Fitting a minibinder to a helical face of ferritin

This site on a Bacillota ferritin mixes acidic and basic side chains with exposed hydrocarbon and aromatic rings. A binder that covers it displaces water from all of them, and must offer suitable partners in return. Here a minibinder of 68 residues lays two helices against it. All structures and binding outcomes are computational predictions, not measurements.

Target sequence: MVPPHQMDEVCTLDERLLVLREDLIGELAAINQYQRHAMETMDPRLREIFCRNMNDEKEHVAELMHAIMMLDPVQHRRMMEMMGQMPGMPPLPPLPPGSPGMPGGPGTTPYGLAVEEGKKK

Starting binder: GMTPTQQRRARRVVRRSAANAIEYMRRTGDSIADVVELFASYEAPVVKMDEADFAVELRAAVEEQLRS

Computed backbone of the complex, before any changes:
């Protein structure tokens, strides 16, 4: 006997999803660490490397999310609903007031440069 | 201690770090020892690996890639 359409609303208990989600958490944490490194270094060559590494990790995030969607019908449906209902990208969420590095935020010049003292490393 | 998945990720990061370290050495003229130490300080936390262990793996990967 198969439950009604609500089988898709009950949980999916495939153990492979635990591993994939743990990997996804690791990739997202790496992206944040590379972003922090890029924001902190005064060496533009290191910043370029950190940004490149960060973007490489985004490819792995996409691969993991795809694998999760293939094993989790609820996750797949929710993603498709979001993508199909919003053909344009929403604007970036506003940063908290005082966030460093944003053009026009406190601590930047009109040219987007940081104005904080003692930031050289 | 690391799972097989964590080990695969760490190996991928080490190999990428080696290529980046070689690029950085060529652009800066810095020694392999100095660059390995620098990159290990940044990269080991990314894969939750001991910094000294990462440095050993990174140096080996750099040396291997320079031979090819």

Each variant is made from, and compared with, the best design so far, called the reference. Only mutations that improve on it are carried forward.

In the R16→M and N20→T variant, predicted recognition of the target is far poorer than in the starting design. Binder R16 forms salt bridges with target D56 and E57 and a hydrogen bond to Y34, while binder N20 hydrogen-bonds to target R52 and N53. The variant cannot be placed reliably, which suggests that this polar network matters, although the mutations cannot be judged separately.

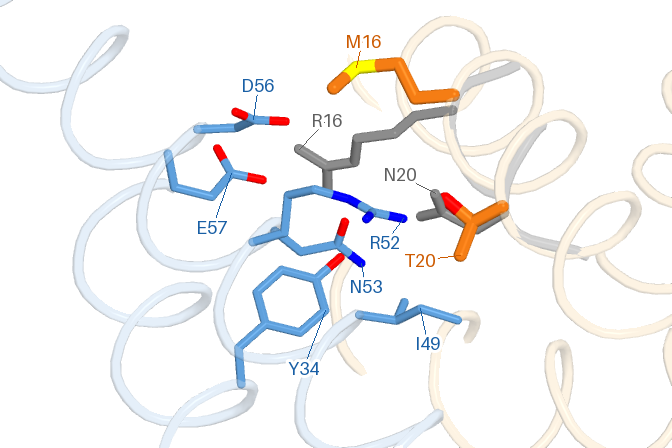
R16→M and N20→T overlaid on the reference pose near target Y34, R52, N53, D56 and E57, with old side chains gray, new ones orange and target residues blue. Throughout, dashed lines are the polar contacts of just the one model drawn; the text counts only contacts that most of the models share.

When introduced together, R16→S and L38→F severely impair predicted binding. Again no dependable binding geometry emerges. Serine has neither the reach nor the charge to replace arginine at the target carboxylates, but enlarging binder L38, which rests against target L46, may also contribute.

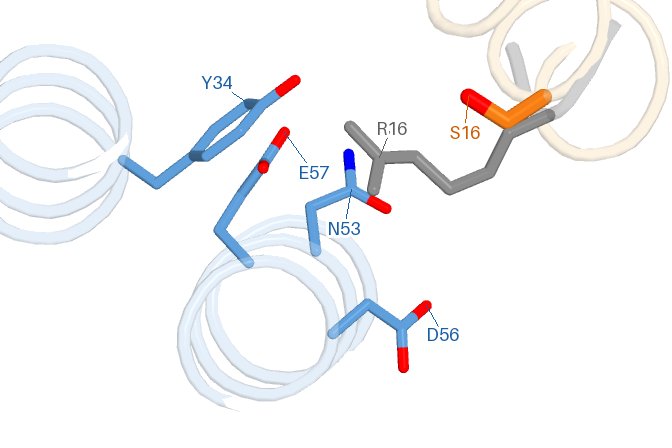
R16→S with target Y34, N53, D56 and E57.

Next to the reference, the V46→L variant is predicted to bind worse. The binder's valine fits against target A30, Q33 and Y34, whereas leucine loses A30. Hydrogen bonds from binder Y42 to target H37 and from binder E43 to target N53 also disappear, as though the larger side chain nudges the second helix out of place.

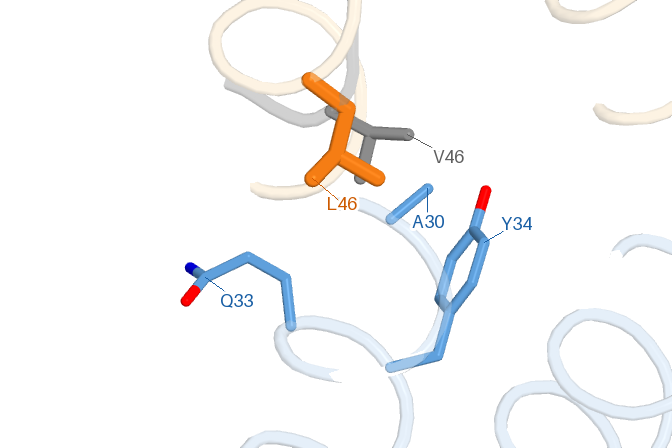
V46→L with target A30, Q33 and Y34.

Against the reference, T5→S with V13→I wins on predicted binding. Serine hydrogen-bonds to target D23, where threonine only made packing contact, and binder R16 gains a hydrogen bond to target N53. Isoleucine, like valine, merely grazes target Y34 and E57. The new hydrogen bonds are a plausible explanation, though neither mutation is tested alone. Both enter the reference.

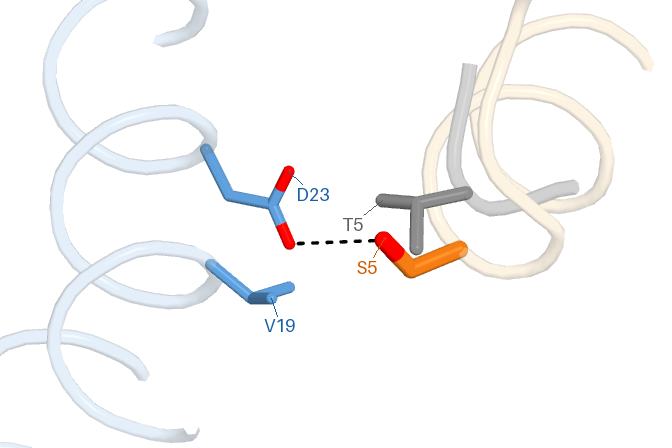
T5→S with target V19 and D23.

Modelled engagement of the target weakens with N20→Q and E43→F. Glutamine keeps target I49 and N53 but loses the hydrogen bond to R52. Phenylalanine lies against target Y34 and F50, yet cannot reproduce the glutamate's hydrogen bonds to Y34 and N53. The added packing apparently does not repay the polar losses.

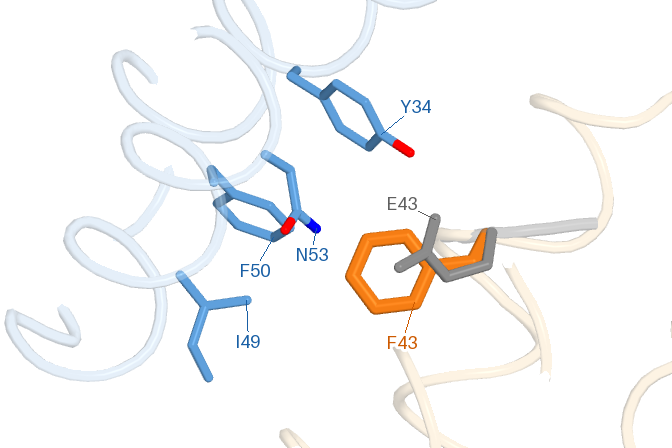
E43→F with target Y34, I49, F50 and N53.

Introducing F39→H decreases the binder's predicted affinity. Phenylalanine covers target L46 and I49, while the smaller, more polar histidine only brushes them. This aliphatic patch seems to need a substantial nonpolar partner.

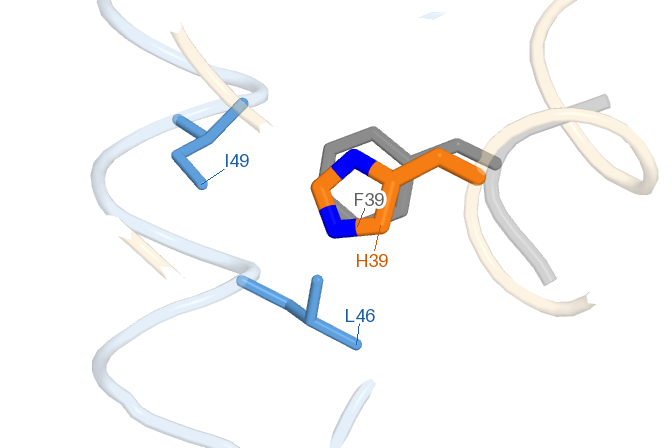
F39→H with target L46 and I49.

In the Y24→E and R27→K variant, computed recognition is far poorer than in the reference. Binder Y24 hydrogen-bonds to target D43 and lies across R45, L46 and I49; glutamate replaces all this with a salt bridge to R45. Lysine keeps neither the arginine's packing against target R45 nor its salt bridge to E48. Losing the ring's coverage is a likely cost, but its share is unresolved.

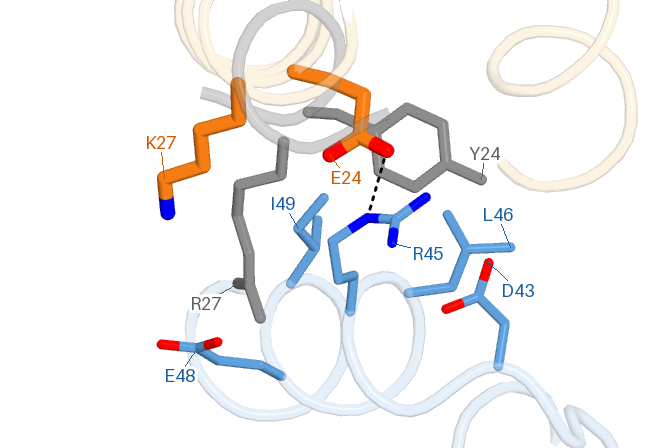
Y24→E and R27→K with target D43, R45, L46, E48 and I49.

Together, S5→A and F39→L greatly impair modelled binding. Alanine cannot hydrogen-bond to target D23, and leucine loses target I49 and hardly reaches L46. Binder R9 also gives up its polar contacts with target G26 and E27. Loosening both helices at once may explain the size of the drop.

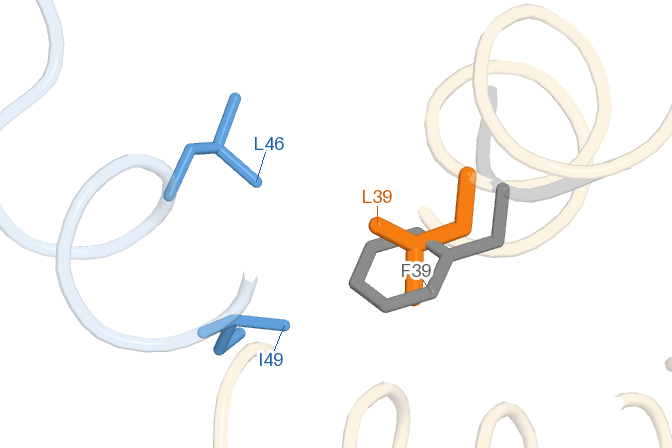
F39→L with target L46 and I49.

Compared with the reference, the Q6→R and L38→A variant is expected to bind worse. Arginine turns a marginal contact with target D23 into a salt bridge, but alanine abandons target L46. Elsewhere, binder R9 trades its hydrogen bond to target G26 for a salt bridge to E57, binder Y42 reaches target L46, and binder V46 loses target A30. The lost packing may outweigh the new charge pairs.

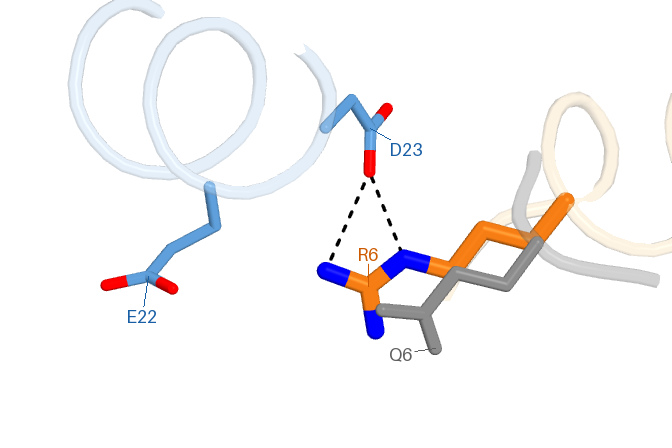
Q6→R with target E22 and D23.

Against the reference, F39→V with Y42→L loses heavily on predicted binding. The binder's F39 ring covers target L46 and I49, and its Y42 ring meets target H37 and F50. With smaller aliphatic side chains at both positions, the complex has no trustworthy arrangement, possibly because too little of this packing survives.

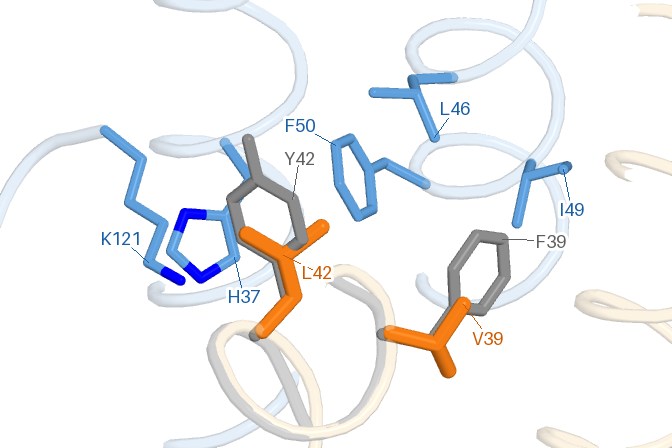
F39→V and Y42→L overlaid on the reference pose near target H37, L46, I49 and F50.

Predicted engagement wanes with R12→A. The arginine pairs with target E27 and both packs against and hydrogen-bonds to H60, whereas alanine makes no lasting contact. Binder R9 picks up target E57 while releasing the G26 backbone, which apparently does not compensate.

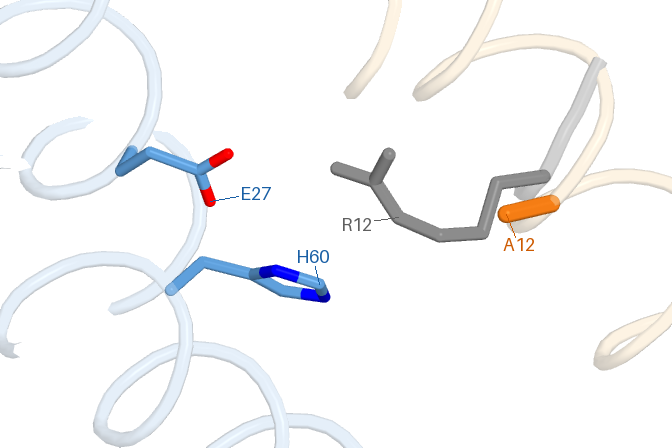
R12→A with target E27 and H60.

Introducing N20→Q and K48→V lowers computed affinity. Glutamine again loses target R52, and binder Y24 slips off target I49. Binder position 48 lies in a loop and has no stable target contact in either form. Suspicion therefore falls on glutamine's extra length, although an indirect effect of the loop remains possible.

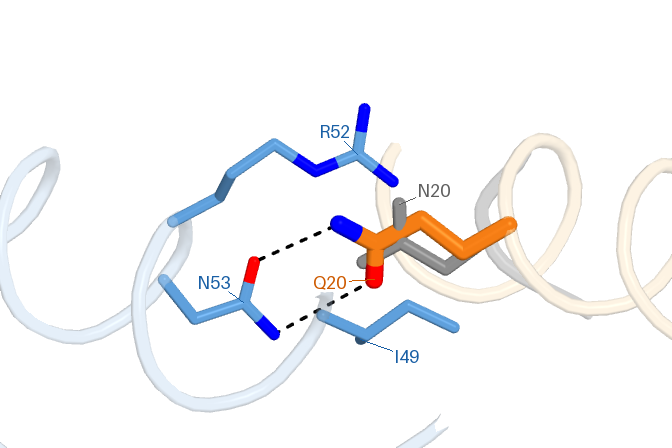
N20→Q with target I49, R52 and N53.

In the R9→M variant, predicted recognition improves over the reference. Arginine offers a salt bridge to target E27 and a hydrogen bond to the G26 backbone; methionine simply packs against both residues. Those polar contacts come and go in earlier variants, so they may not repay the cost of desolvating a charge, and a flexible nonpolar chain may better suit the surface over glycine. M9 is carried forward.

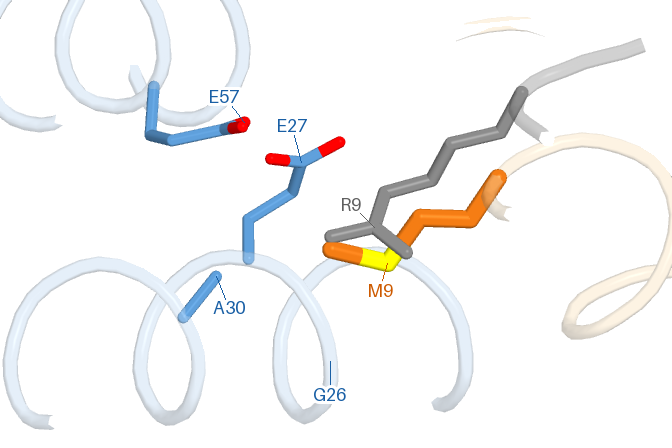
R9→M with target G26, E27, A30 and E57.

When introduced into this new reference, S5→K and R16→K sharply impair predicted binding. The variant has no reliable placement. Lysine preserves the charge at binder position 16, but probably cannot span target Y34, N53, D56 and E57 as the broad guanidinium group does. Replacing the serine that bonds to target D23 could add to the damage.

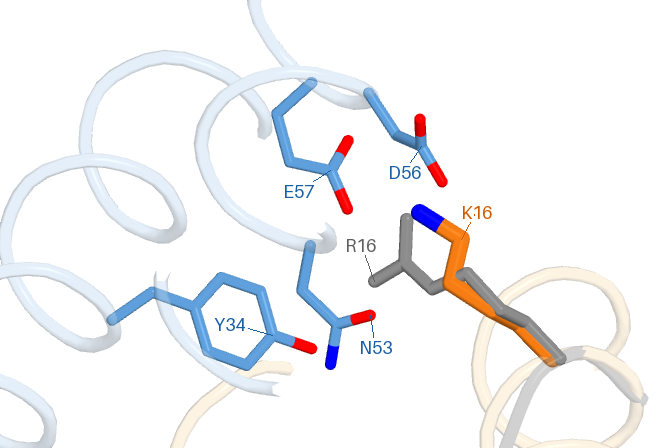
R16→K overlaid on the reference pose near target Y34, N53, D56 and E57.

Next to the reference, the I13→G and E43→D variant is predicted to bind far worse. Aspartate, a methylene shorter than glutamate, loses the hydrogen bond and close packing with target Y34. Glycine removes only glancing contacts with target Y34 and E57, but may also destabilize the binder's first helix.

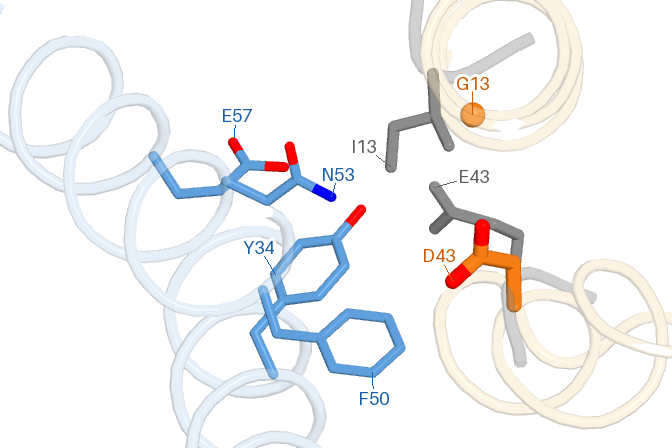
I13→G and E43→D with target Y34, F50, N53 and E57.

Against the reference, R27→D with P45→V comes out ahead on computed binding. Aspartate gives up the salt bridge to target E48 and only skims R45, while valine packs against target Q33, which proline scarcely reached. Binder Y24 and D30 gain polar contacts with target K121, and binder Y42 meets target K120. Removing a helical proline may help, as may engaging the target's tail, but neither mutation can claim the credit alone. Both are kept.

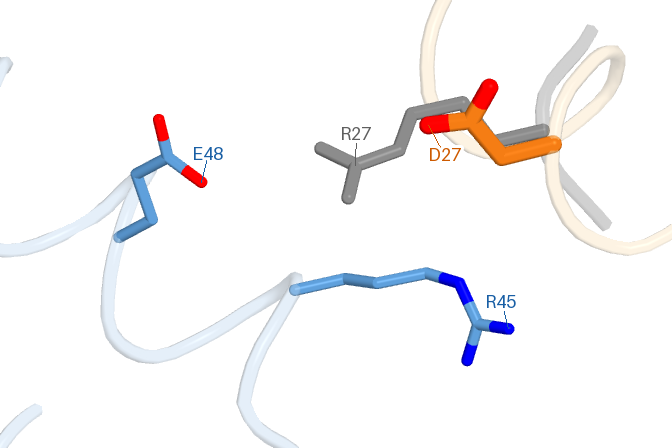
R27→D with target R45 and E48.

Modelled engagement falls steeply with Y24→R. Arginine forms a salt bridge with target D43 and still touches L46, but loses the tyrosine's packing against R45 and hydrogen bond to K121. Binder T28 and L38 also lose target R45 and K121, respectively. Since the glutamate variant fares badly too, this position appears to favor a neutral ring over either charge.

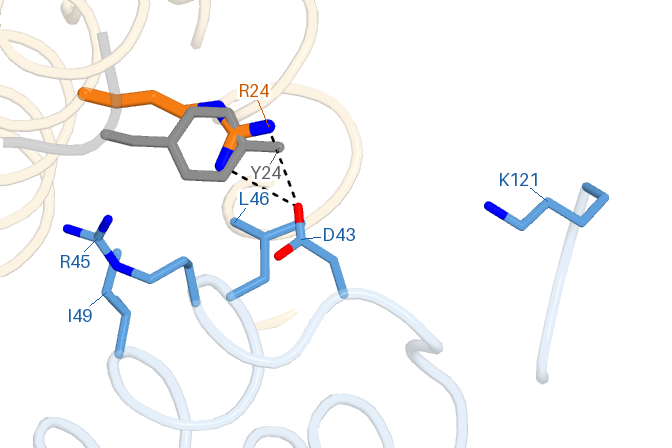
Y24→R with target D43, R45, L46, I49 and K121.

Introducing R12→Y and E23→Q greatly decreases predicted affinity. Tyrosine packs against target H60 and Y111 but forfeits the salt bridges to E27 and E57, and glutamine loses the one to target R52. Binder N20 also releases that arginine, and some contacts with the target's tail lapse. Charge pairing seems hard to replace here.

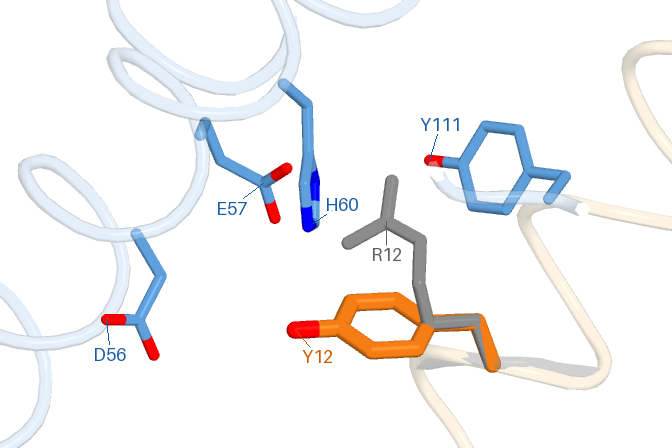
R12→Y with target D56, E57, H60 and Y111, the old binder overlaid on the new pose.

The best design overall carries T5→S, R9→M, V13→I, R27→D and P45→V. It is predicted to bind far better than the start, with a confidently modelled interface.

Final binder: GMTPSQQRMARRIVRRSAANAIEYMRDTGDSIADVVELFASYEAVVVKMDEADFAVELRAAVEEQLRS

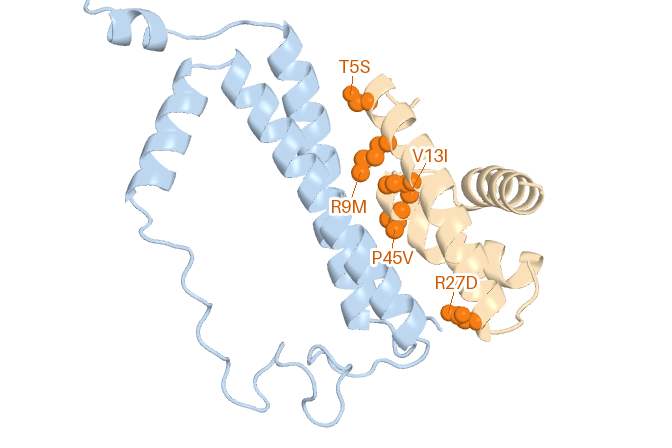
The final complex, with the target pale blue, the binder pale orange and side chains that differ from the start as orange spheres.

Along the binder's first helix, the predictions favor arginines at 12 and 16 facing target E27, D56 and E57, with asparagine at 20 and glutamate at 23 facing target R52. They also favor methionine at binder position 9 and tyrosine at 24, which combines packing with hydrogen bonding. On the second helix, they favor binder L38, F39 and Y42 over the target's L46, I49 and F50 patch, a glutamate at 43 long enough to reach target Y34, and a compact valine at 46. Single mutations support the choices at binder positions 9, 12, 24, 39 and 46; the rest, including S5, I13, D27 and V45, rest on paired changes.

The predictions disfavor shrinking the binder's hydrophobic side chains over that patch, putting a charge at 24, or assuming that a similar residue of different length will fit. An added salt bridge is no guarantee of better predicted binding, particularly when packing is lost along with it.